Researcher: A glycine, with no side chain to shield its backbone, lies amid the nonpolar helical face of our target, a TIGR04073 family exosortase system-associated protein from Methylococcaceae.

The target sequence is: MKQFRTLTLATAFALMTLASGAQADSAQKFGRGLAGMTCGVLELPGNIVKETRAKGPIGIPVGLALGVGMIVTRELVGVYEFLTAPFPVPPGFRPILSPEYPWDYFK

The starting nanobody is: EVQLVESGGGQVETGGSLRLSCQASGSLFALMSTAWFRQRPGKEREFVATIAPVGVGPTYGSSVKGRFTISRDNAKSTVYLQMNSLKPEDTAVYYCYAGYYDDESWGQGTQVTVSS

Predicted structure:
Amino acid sequence: MKQFRTLTLATAFALMTLASGAQADSAQKFGRGLAGMTCGVLELPGNIVKETRAKGPIGIPVGLALGVGMIVTRELVGVYEFLTAPFPVPPGFRPILSPEYPWDYFK
Amino acid sequence: EVQLVESGGGQVETGGSLRLSCQASGSLFALMSTAWFRQRPGKEREFVATIAPVGVGPTYGSSVKGRFTISRDNAKSTVYLQMNSLKPEDTAVYYCYAGYYDDESWGQGTQVTVSS
Repeated sequence: MKQFRTLTLATAFALMTLASGAQADSAQKFGRGLAGMTCGVLELPGNIVKETRAKGPIGIPVGLALGVGMIVTRELVGVYEFLTAPFPVPPGFRPILSPEYPWDYFK
Repeated sequence: EVQLVESGGGQVETGGSLRLSCQASGSLFALMSTAWFRQRPGKEREFVATIAPVGVGPTYGSSVKGRFTISRDNAKSTVYLQMNSLKPEDTAVYYCYAGYYDDESWGQGTQVTVSS
């Protein structure tokens, strides 16, 4: 077997591995968008928990204020990620929001 | 980082009205949740009012409900607190709050004094 055929097989395998990685990243972005669209209401209790842990009792009204705004943001970003899932925008299929999923506030 | 500057405070007679303004600097004001808090003399800071992004669904503290109105103007990046039927117990330093994500800012506070 000549070195040329070995390099061709290695190149084809590497390309298939890269394509599988991009497809998996696209699928993760799709699922993240769907989670944001369906579970965005969790931003309200999530931000209350986050702010109360950080600030004590005054964090309750602060978390309420932040949470109401974040429901809207999570829903809009969720729609964006869902509709643009096949495309690496932002580059690398990176999450736009932190926490990445609405339920992560409770972990 | 968002910078907040309050204005409109001062002295007013019981039953009078004032309008507080809070000017925000920076981008993304339209996405920020905004609120007013106050600190009465010798008391802890307390909640007054909040309004969600895009000006939907304001919420008020029980002691000010029906008398105070929060509003926002996204074109001017400003949040307002209209205070009507003022009482001496409304005397406090009023603080503007704006938050988005992990970014939050408090204003420097503006004094409101309601005299008898």

Numbering is sequential along each chain. How do they meet?

Modeller: Every structure and outcome here is a computer prediction, not a measurement. The binder's CDR1 and CDR2 lie near that glycine, target Gly69. Its framework covers target Ile58, Pro61 and Val62, while CDR3 reaches Lys50, Lys55 and the loop holding Leu97 and Ser98.

Researcher: What does G99W do in the binder's CDR3?

Modeller: It scores below the starting design. Gly99 only grazes target Leu66, and with tryptophan there is no reliable pose. The large ring probably lacks room.

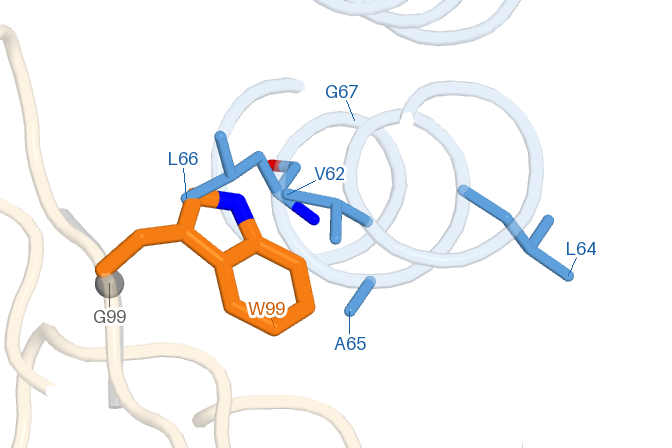
G99W overlaid on the earlier pose near target Ala65 and Leu66, with the old side chain gray, the new one orange and target residues blue. Each close-up shows one of several predicted models, with close polar atoms joined by dashes; the description keeps to bonds found in a majority of the models.

Researcher: And S33L in CDR1 with P53A in CDR2?

Modeller: The pair is expected to hurt. Binder Ser33 hydrogen-bonds to the backbone of target Ala65 and Gly69, and Pro53 rests on Gly69. The variant has no dependable placement, and either edit could be responsible.

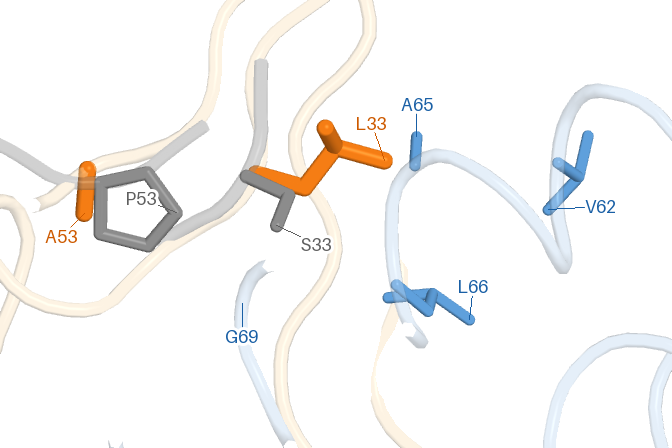
S33L and P53A overlaid on the earlier pose near target Ala65 and Gly69.

Researcher: What about Y100R and Y101F in CDR3?

Modeller: They score level with the start. Binder Tyr100 packs on target Thr73, whereas arginine just brushes Leu66. Phe101 keeps target Met70 and Leu97 but loses Tyr101's hydrogen bonds to Lys50 and Ser98. The contacts don't explain why these losses are tolerated.

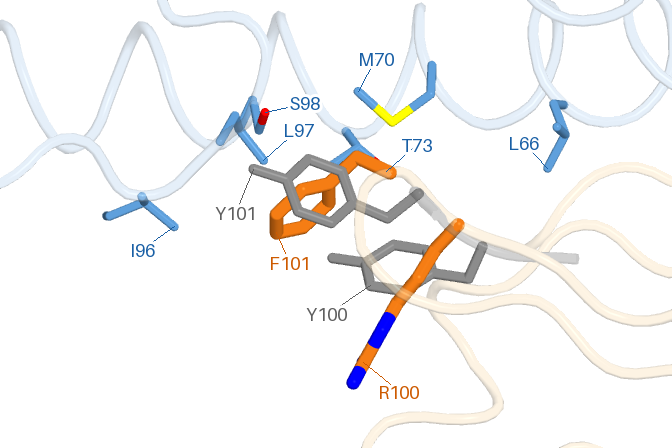
Y100R and Y101F with target Leu66, Met70, Thr73 and Leu97.

Researcher: How does Y101N fare?

Modeller: It is more likely to bind, by the model, and becomes the running best. Asn101 keeps tyrosine's contacts with target Lys50, Met70, Leu97 and Ser98. Binder Asp102 gains a hydrogen bond to Ser98, though Tyr97 leaves target Leu66. The smaller amide may let the loops settle together.

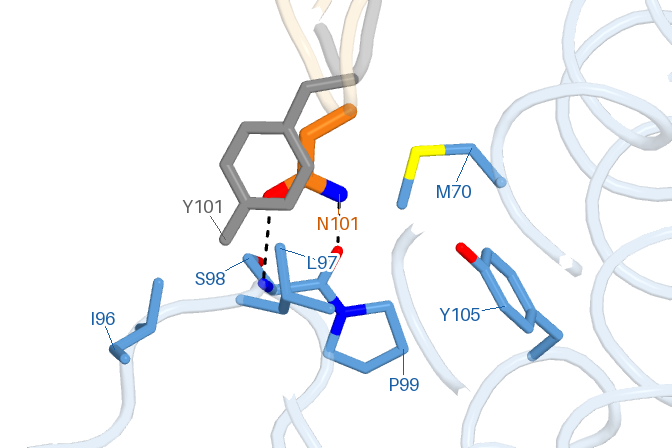
Y101N with target Met70, Leu97 and Ser98.

Researcher: With Asn101 in place, what does S33D do?

Modeller: It is computed to be strongly unfavorable. Serine's hydrogen bond to the target Ala65 backbone gives way to an uncertain pose. Burying a charge against this nonpolar helix is probably costly.

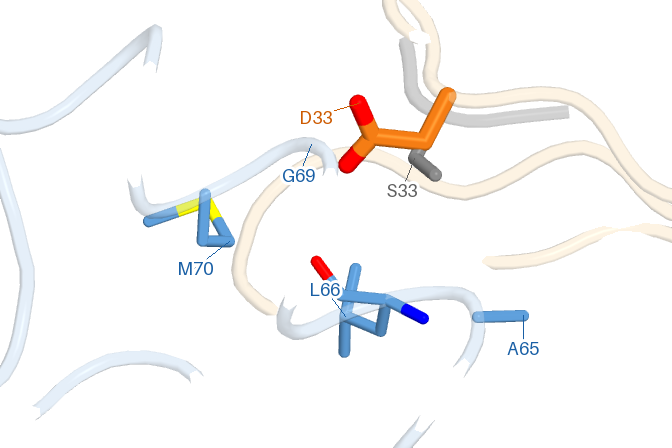
S33D with target Ala65, Leu66 and Gly69.

Researcher: And P53A alone?

Modeller: That scores about even with the running best, so Pro53 stays. Alanine loses proline's packing on target Gly69, which seems dispensable. This points toward S33L as the trouble in the earlier pair.

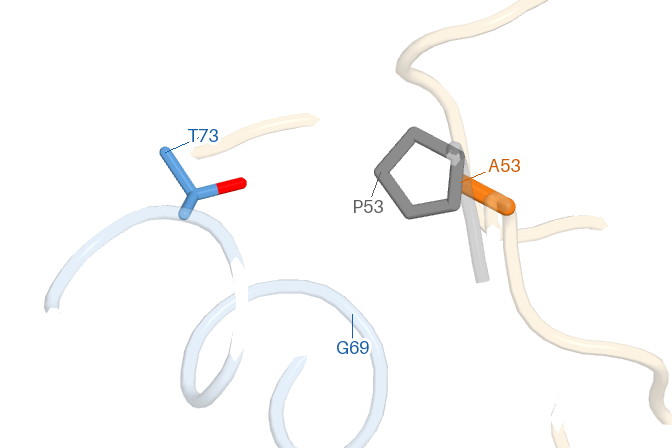
P53A with target Gly69 and Thr73.

Researcher: What happens with D102Y in CDR3?

Modeller: It is computed to be neutral and isn't kept. Asp102's salt bridge to target Lys50 and hydrogen bond to Ser98 become ring packing on both and on Pro99, perhaps an even trade. Binder Val54 also loses target Val72.

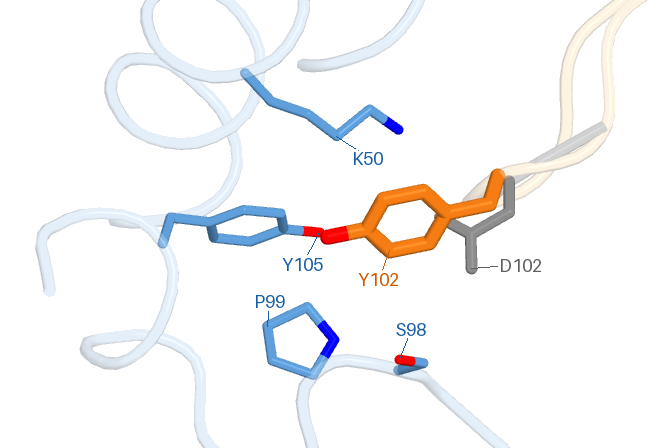
D102Y with target Lys50, Ser98 and Pro99.

Researcher: What about S33Y?

Modeller: It scores far below the running best. The binder loses serine's bond to target Ala65 and has no credible pose. Tyrosine is probably too bulky this near the helix.

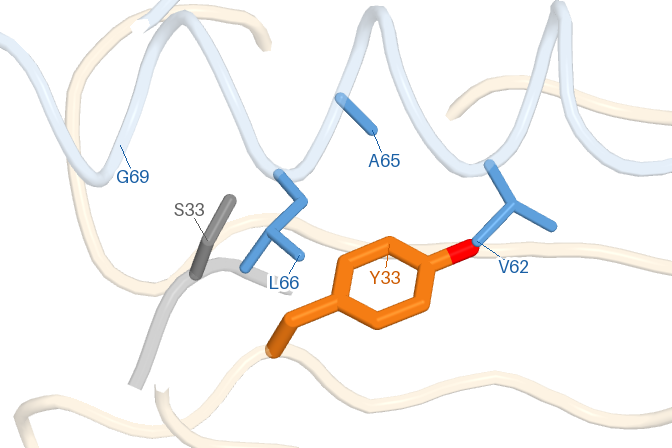
S33Y with target Val62, Ala65, Leu66 and Gly69.

Researcher: And L31I in CDR1?

Modeller: It is expected to help, and is carried forward. Leu31 hardly reaches target Thr73, and isoleucine makes no lasting target contact, so the contacts don't explain the gain.

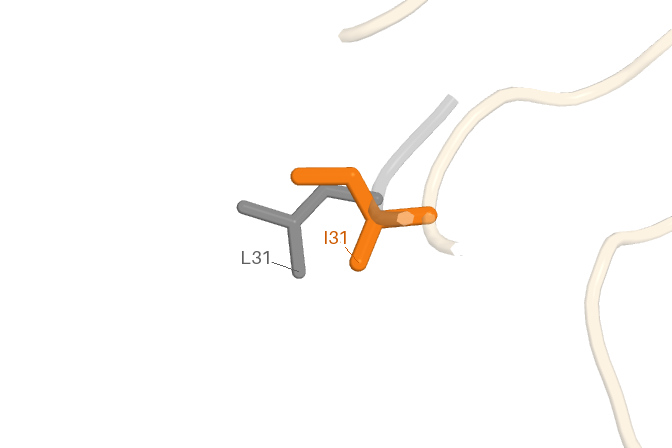
L31I, with no target residue near enough to draw.

Researcher: What does Y97S do in CDR3?

Modeller: It leaves the binder much less likely to bind, by the model. Tyr97 packs on target Val62, and with serine the pose becomes doubtful. A small polar group presumably cannot cover that nonpolar patch.

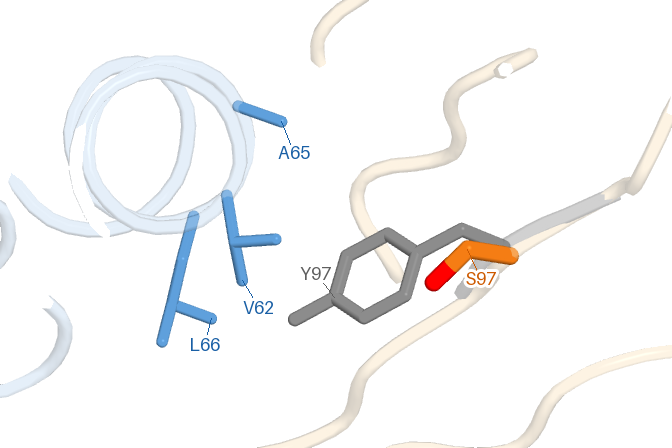
Y97S overlaid on the earlier pose near target Val62 and Leu66.

Researcher: How does D102Y fare with Ile31 present?

Modeller: Here it scores below the running best. Tyrosine again trades polar bonds for packing on target Lys50 and Ser98, but misses Pro99. Binder Asn101 loses target Leu97, while Tyr97 gains Leu66 and Tyr100 gains Met70. The trade apparently depends on the surrounding design.

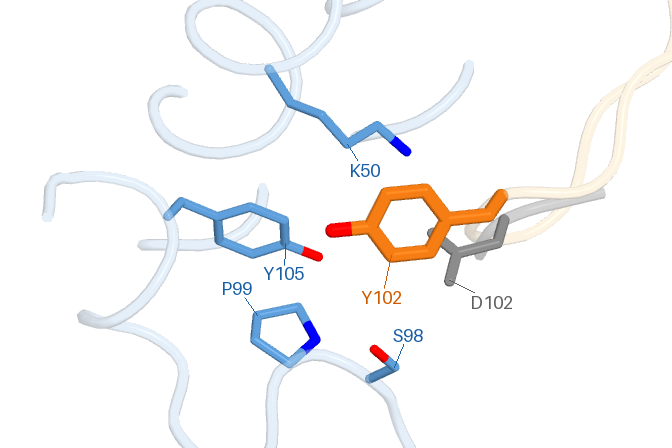
D102Y with target Lys50, Ser98 and Pro99.

Researcher: And T50W in CDR2?

Modeller: It is expected to hurt badly. Thr50 packs on target Ala65, tryptophan adds Val68, and binder Tyr97 gains Leu66. Added contact doesn't explain the drop, though the ring may crowd the interface.

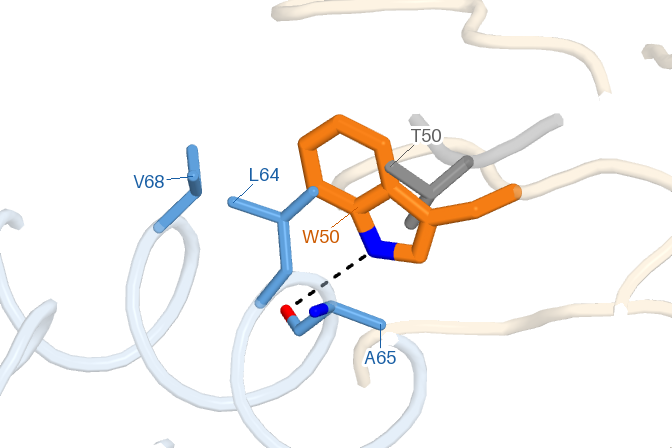
T50W with target Ala65 and Val68.

Researcher: What about A52P and V54Y, also in CDR2?

Modeller: Together they score above the running best and replace it. Pro52 packs on target Val68, which alanine only skimmed. Tyr54 keeps valine's contact with target Val72, reaches Leu76 and hydrogen-bonds to Thr73. A ring tipped with a hydroxyl plausibly suits that mixed surface, but neither edit can take sole credit.

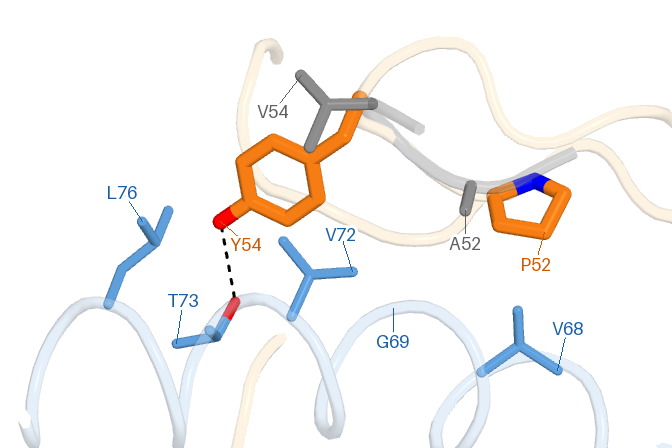
A52P and V54Y with target Val68, Val72, Thr73 and Leu76.

Researcher: And N101I with E104Q in CDR3?

Modeller: The combination is computed to be unfavorable. Of asparagine's partners, Ile101 keeps only target Met70, and binder Asp102 loses Ser98. Gln104 swaps glutamate's salt bridge to target Lys55 and like-charge approach to Glu51 for hydrogen bonds to both. Losing the target loop may be the cost, but the edits aren't separated.

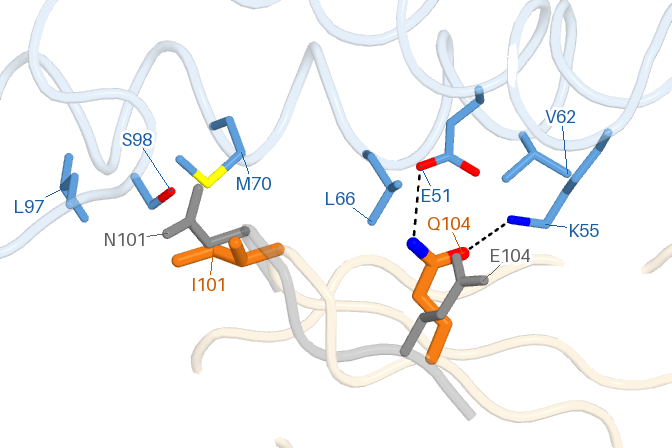
N101I and E104Q with target Glu51, Lys55, Met70 and Ser98.

Researcher: What does S33V do?

Modeller: By the model, it is less likely to bind. Valine packs on target Ala65 and Leu66 but cannot make serine's hydrogen bond. The binder seems to shift: Phe37 loses target Pro61, Pro52 moves from Val68 to Ala65, and Tyr54 trades Leu76 for Gly69.

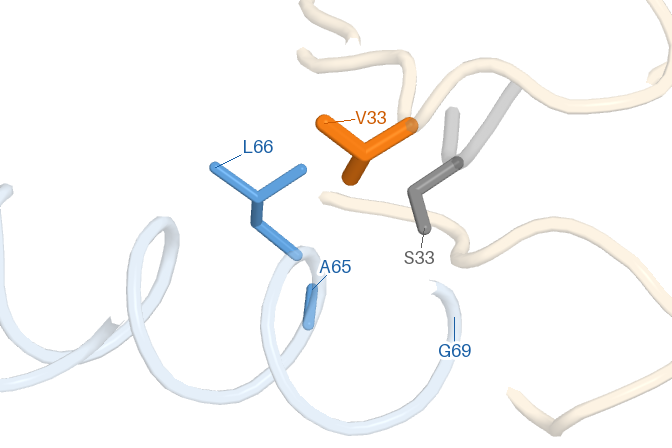
S33V with target Ala65, Leu66 and Gly69.

Researcher: And S33N with V56I in CDR2?

Modeller: No real change is expected, and neither is kept. Asn33 gives up the target Ala65 bond and packs on Leu66. Ile56 touches target Val68 as valine does, and binder Tyr100 gains Leu97. Serine's bond therefore seems replaceable, at least in this pairing.

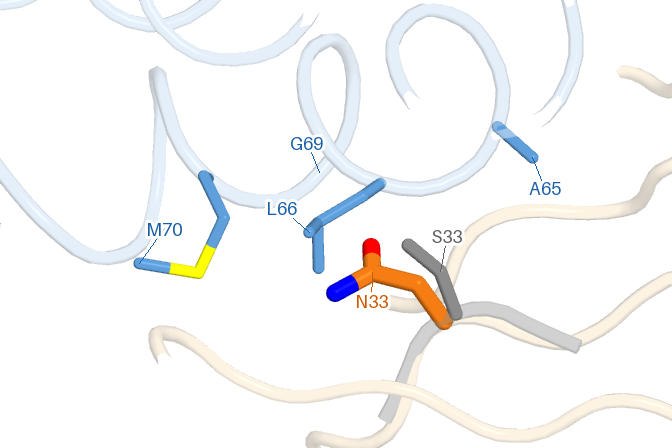
S33N with target Ala65, Leu66 and Gly69.

Researcher: What about P52A with Y100L?

Modeller: That scores far below the running best. Ala52 keeps target Val68 and adds Val72, but Leu100 makes only glancing contacts in place of tyrosine's packing on Thr73. Binder Ser33 switches its bond from Ala65 to Leu66, Tyr54 loses Val72 and Phe37 loses Ile58. Either edit may drive this rearrangement.

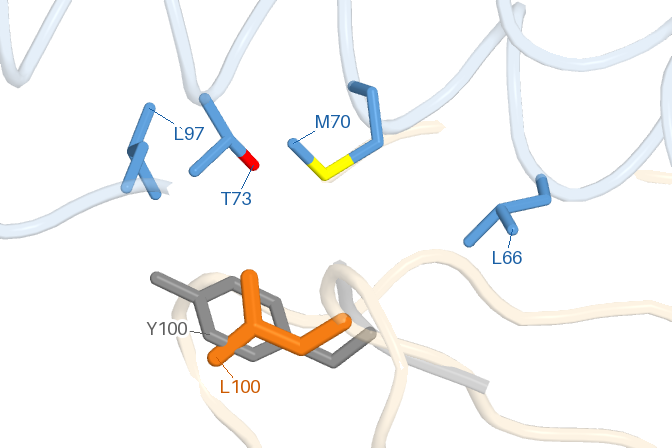
Y100L with target Leu66, Met70, Thr73 and Leu97.

Researcher: And G99V with Y100L?

Modeller: They are expected to hurt. Val99 packs on target Leu66, which glycine only brushed, while Leu100 again lacks tyrosine's hold on Thr73. Binder Phe37, Tyr54 and Trp106 lose target Pro61, Leu76 and Val62, respectively. Added bulk at 99 may displace the binder, though leucine could also contribute.

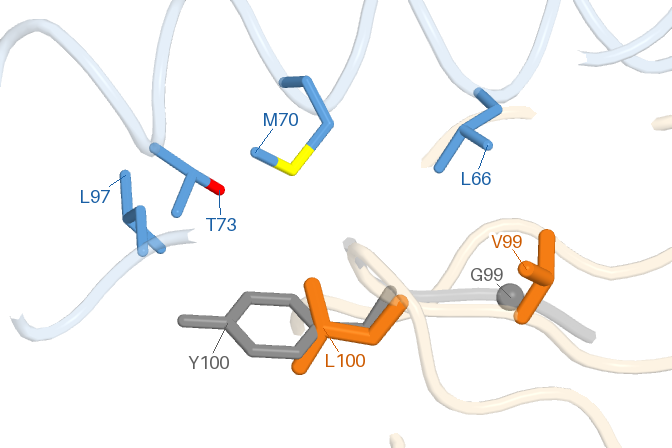
G99V and Y100L with target Leu66, Met70 and Thr73.

Researcher: How do S33H and P52A fare?

Modeller: They are computed to be very unfavorable. Ser33's bond to target Ala65 and Pro52's packing on Val68 give way to an unresolved pose. Histidine may be too large, but the proline is gone too.

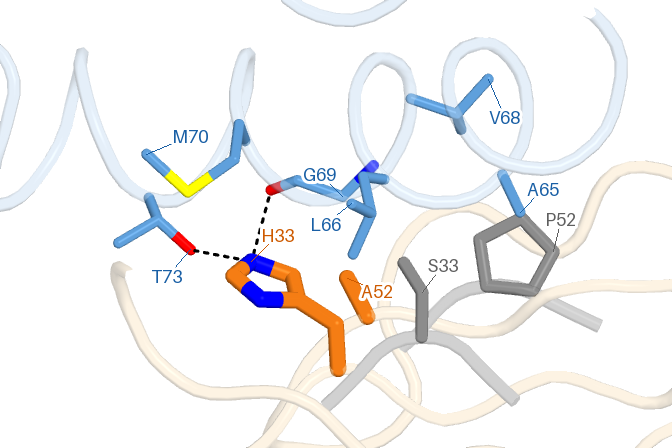
S33H and P52A with target Ala65, Leu66, Val68 and Gly69.

Researcher: Which design is best overall?

Modeller: The one carrying L31I, A52P, V54Y and Y101N. It scores far above the start, with a confidently predicted interface.

Its sequence is: EVQLVESGGGQVETGGSLRLSCQASGSLFAIMSTAWFRQRPGKEREFVATIPPYGVGPTYGSSVKGRFTISRDNAKSTVYLQMNSLKPEDTAVYYCYAGYNDDESWGQGTQVTVSS

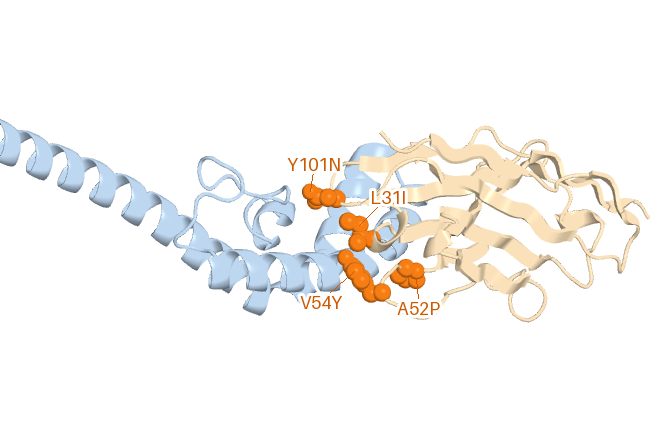
The final complex, with the target pale blue, the binder pale orange and side chains that differ from the start as orange spheres.

Researcher: So what does this target want from a binder?

Modeller: The predictions favor aromatic cover of target Ile58, Pro61 and Val62, supplied by binder Phe37, Phe47, Trp106 and Tyr97, whose replacement by serine is very costly. Near target Ala65 and Leu66 they favor compact binder residues: serine or perhaps asparagine at 33, threonine at 50 and glycine at 99. Further along the helix, they favor binder Pro52 paired with Tyr54 against target Val68, Val72, Thr73 and Leu76, with Tyr100 on Thr73. At the polar edge, they favor binder Asn101 and Asp102 against target Lys50 and Ser98, with Glu104 near Lys55.

They argue against aspartate, valine or bulky residues at binder position 33, tryptophan at 50 or 99, and pairs containing Y100L. Extra contacts alone do not ensure better predicted binding.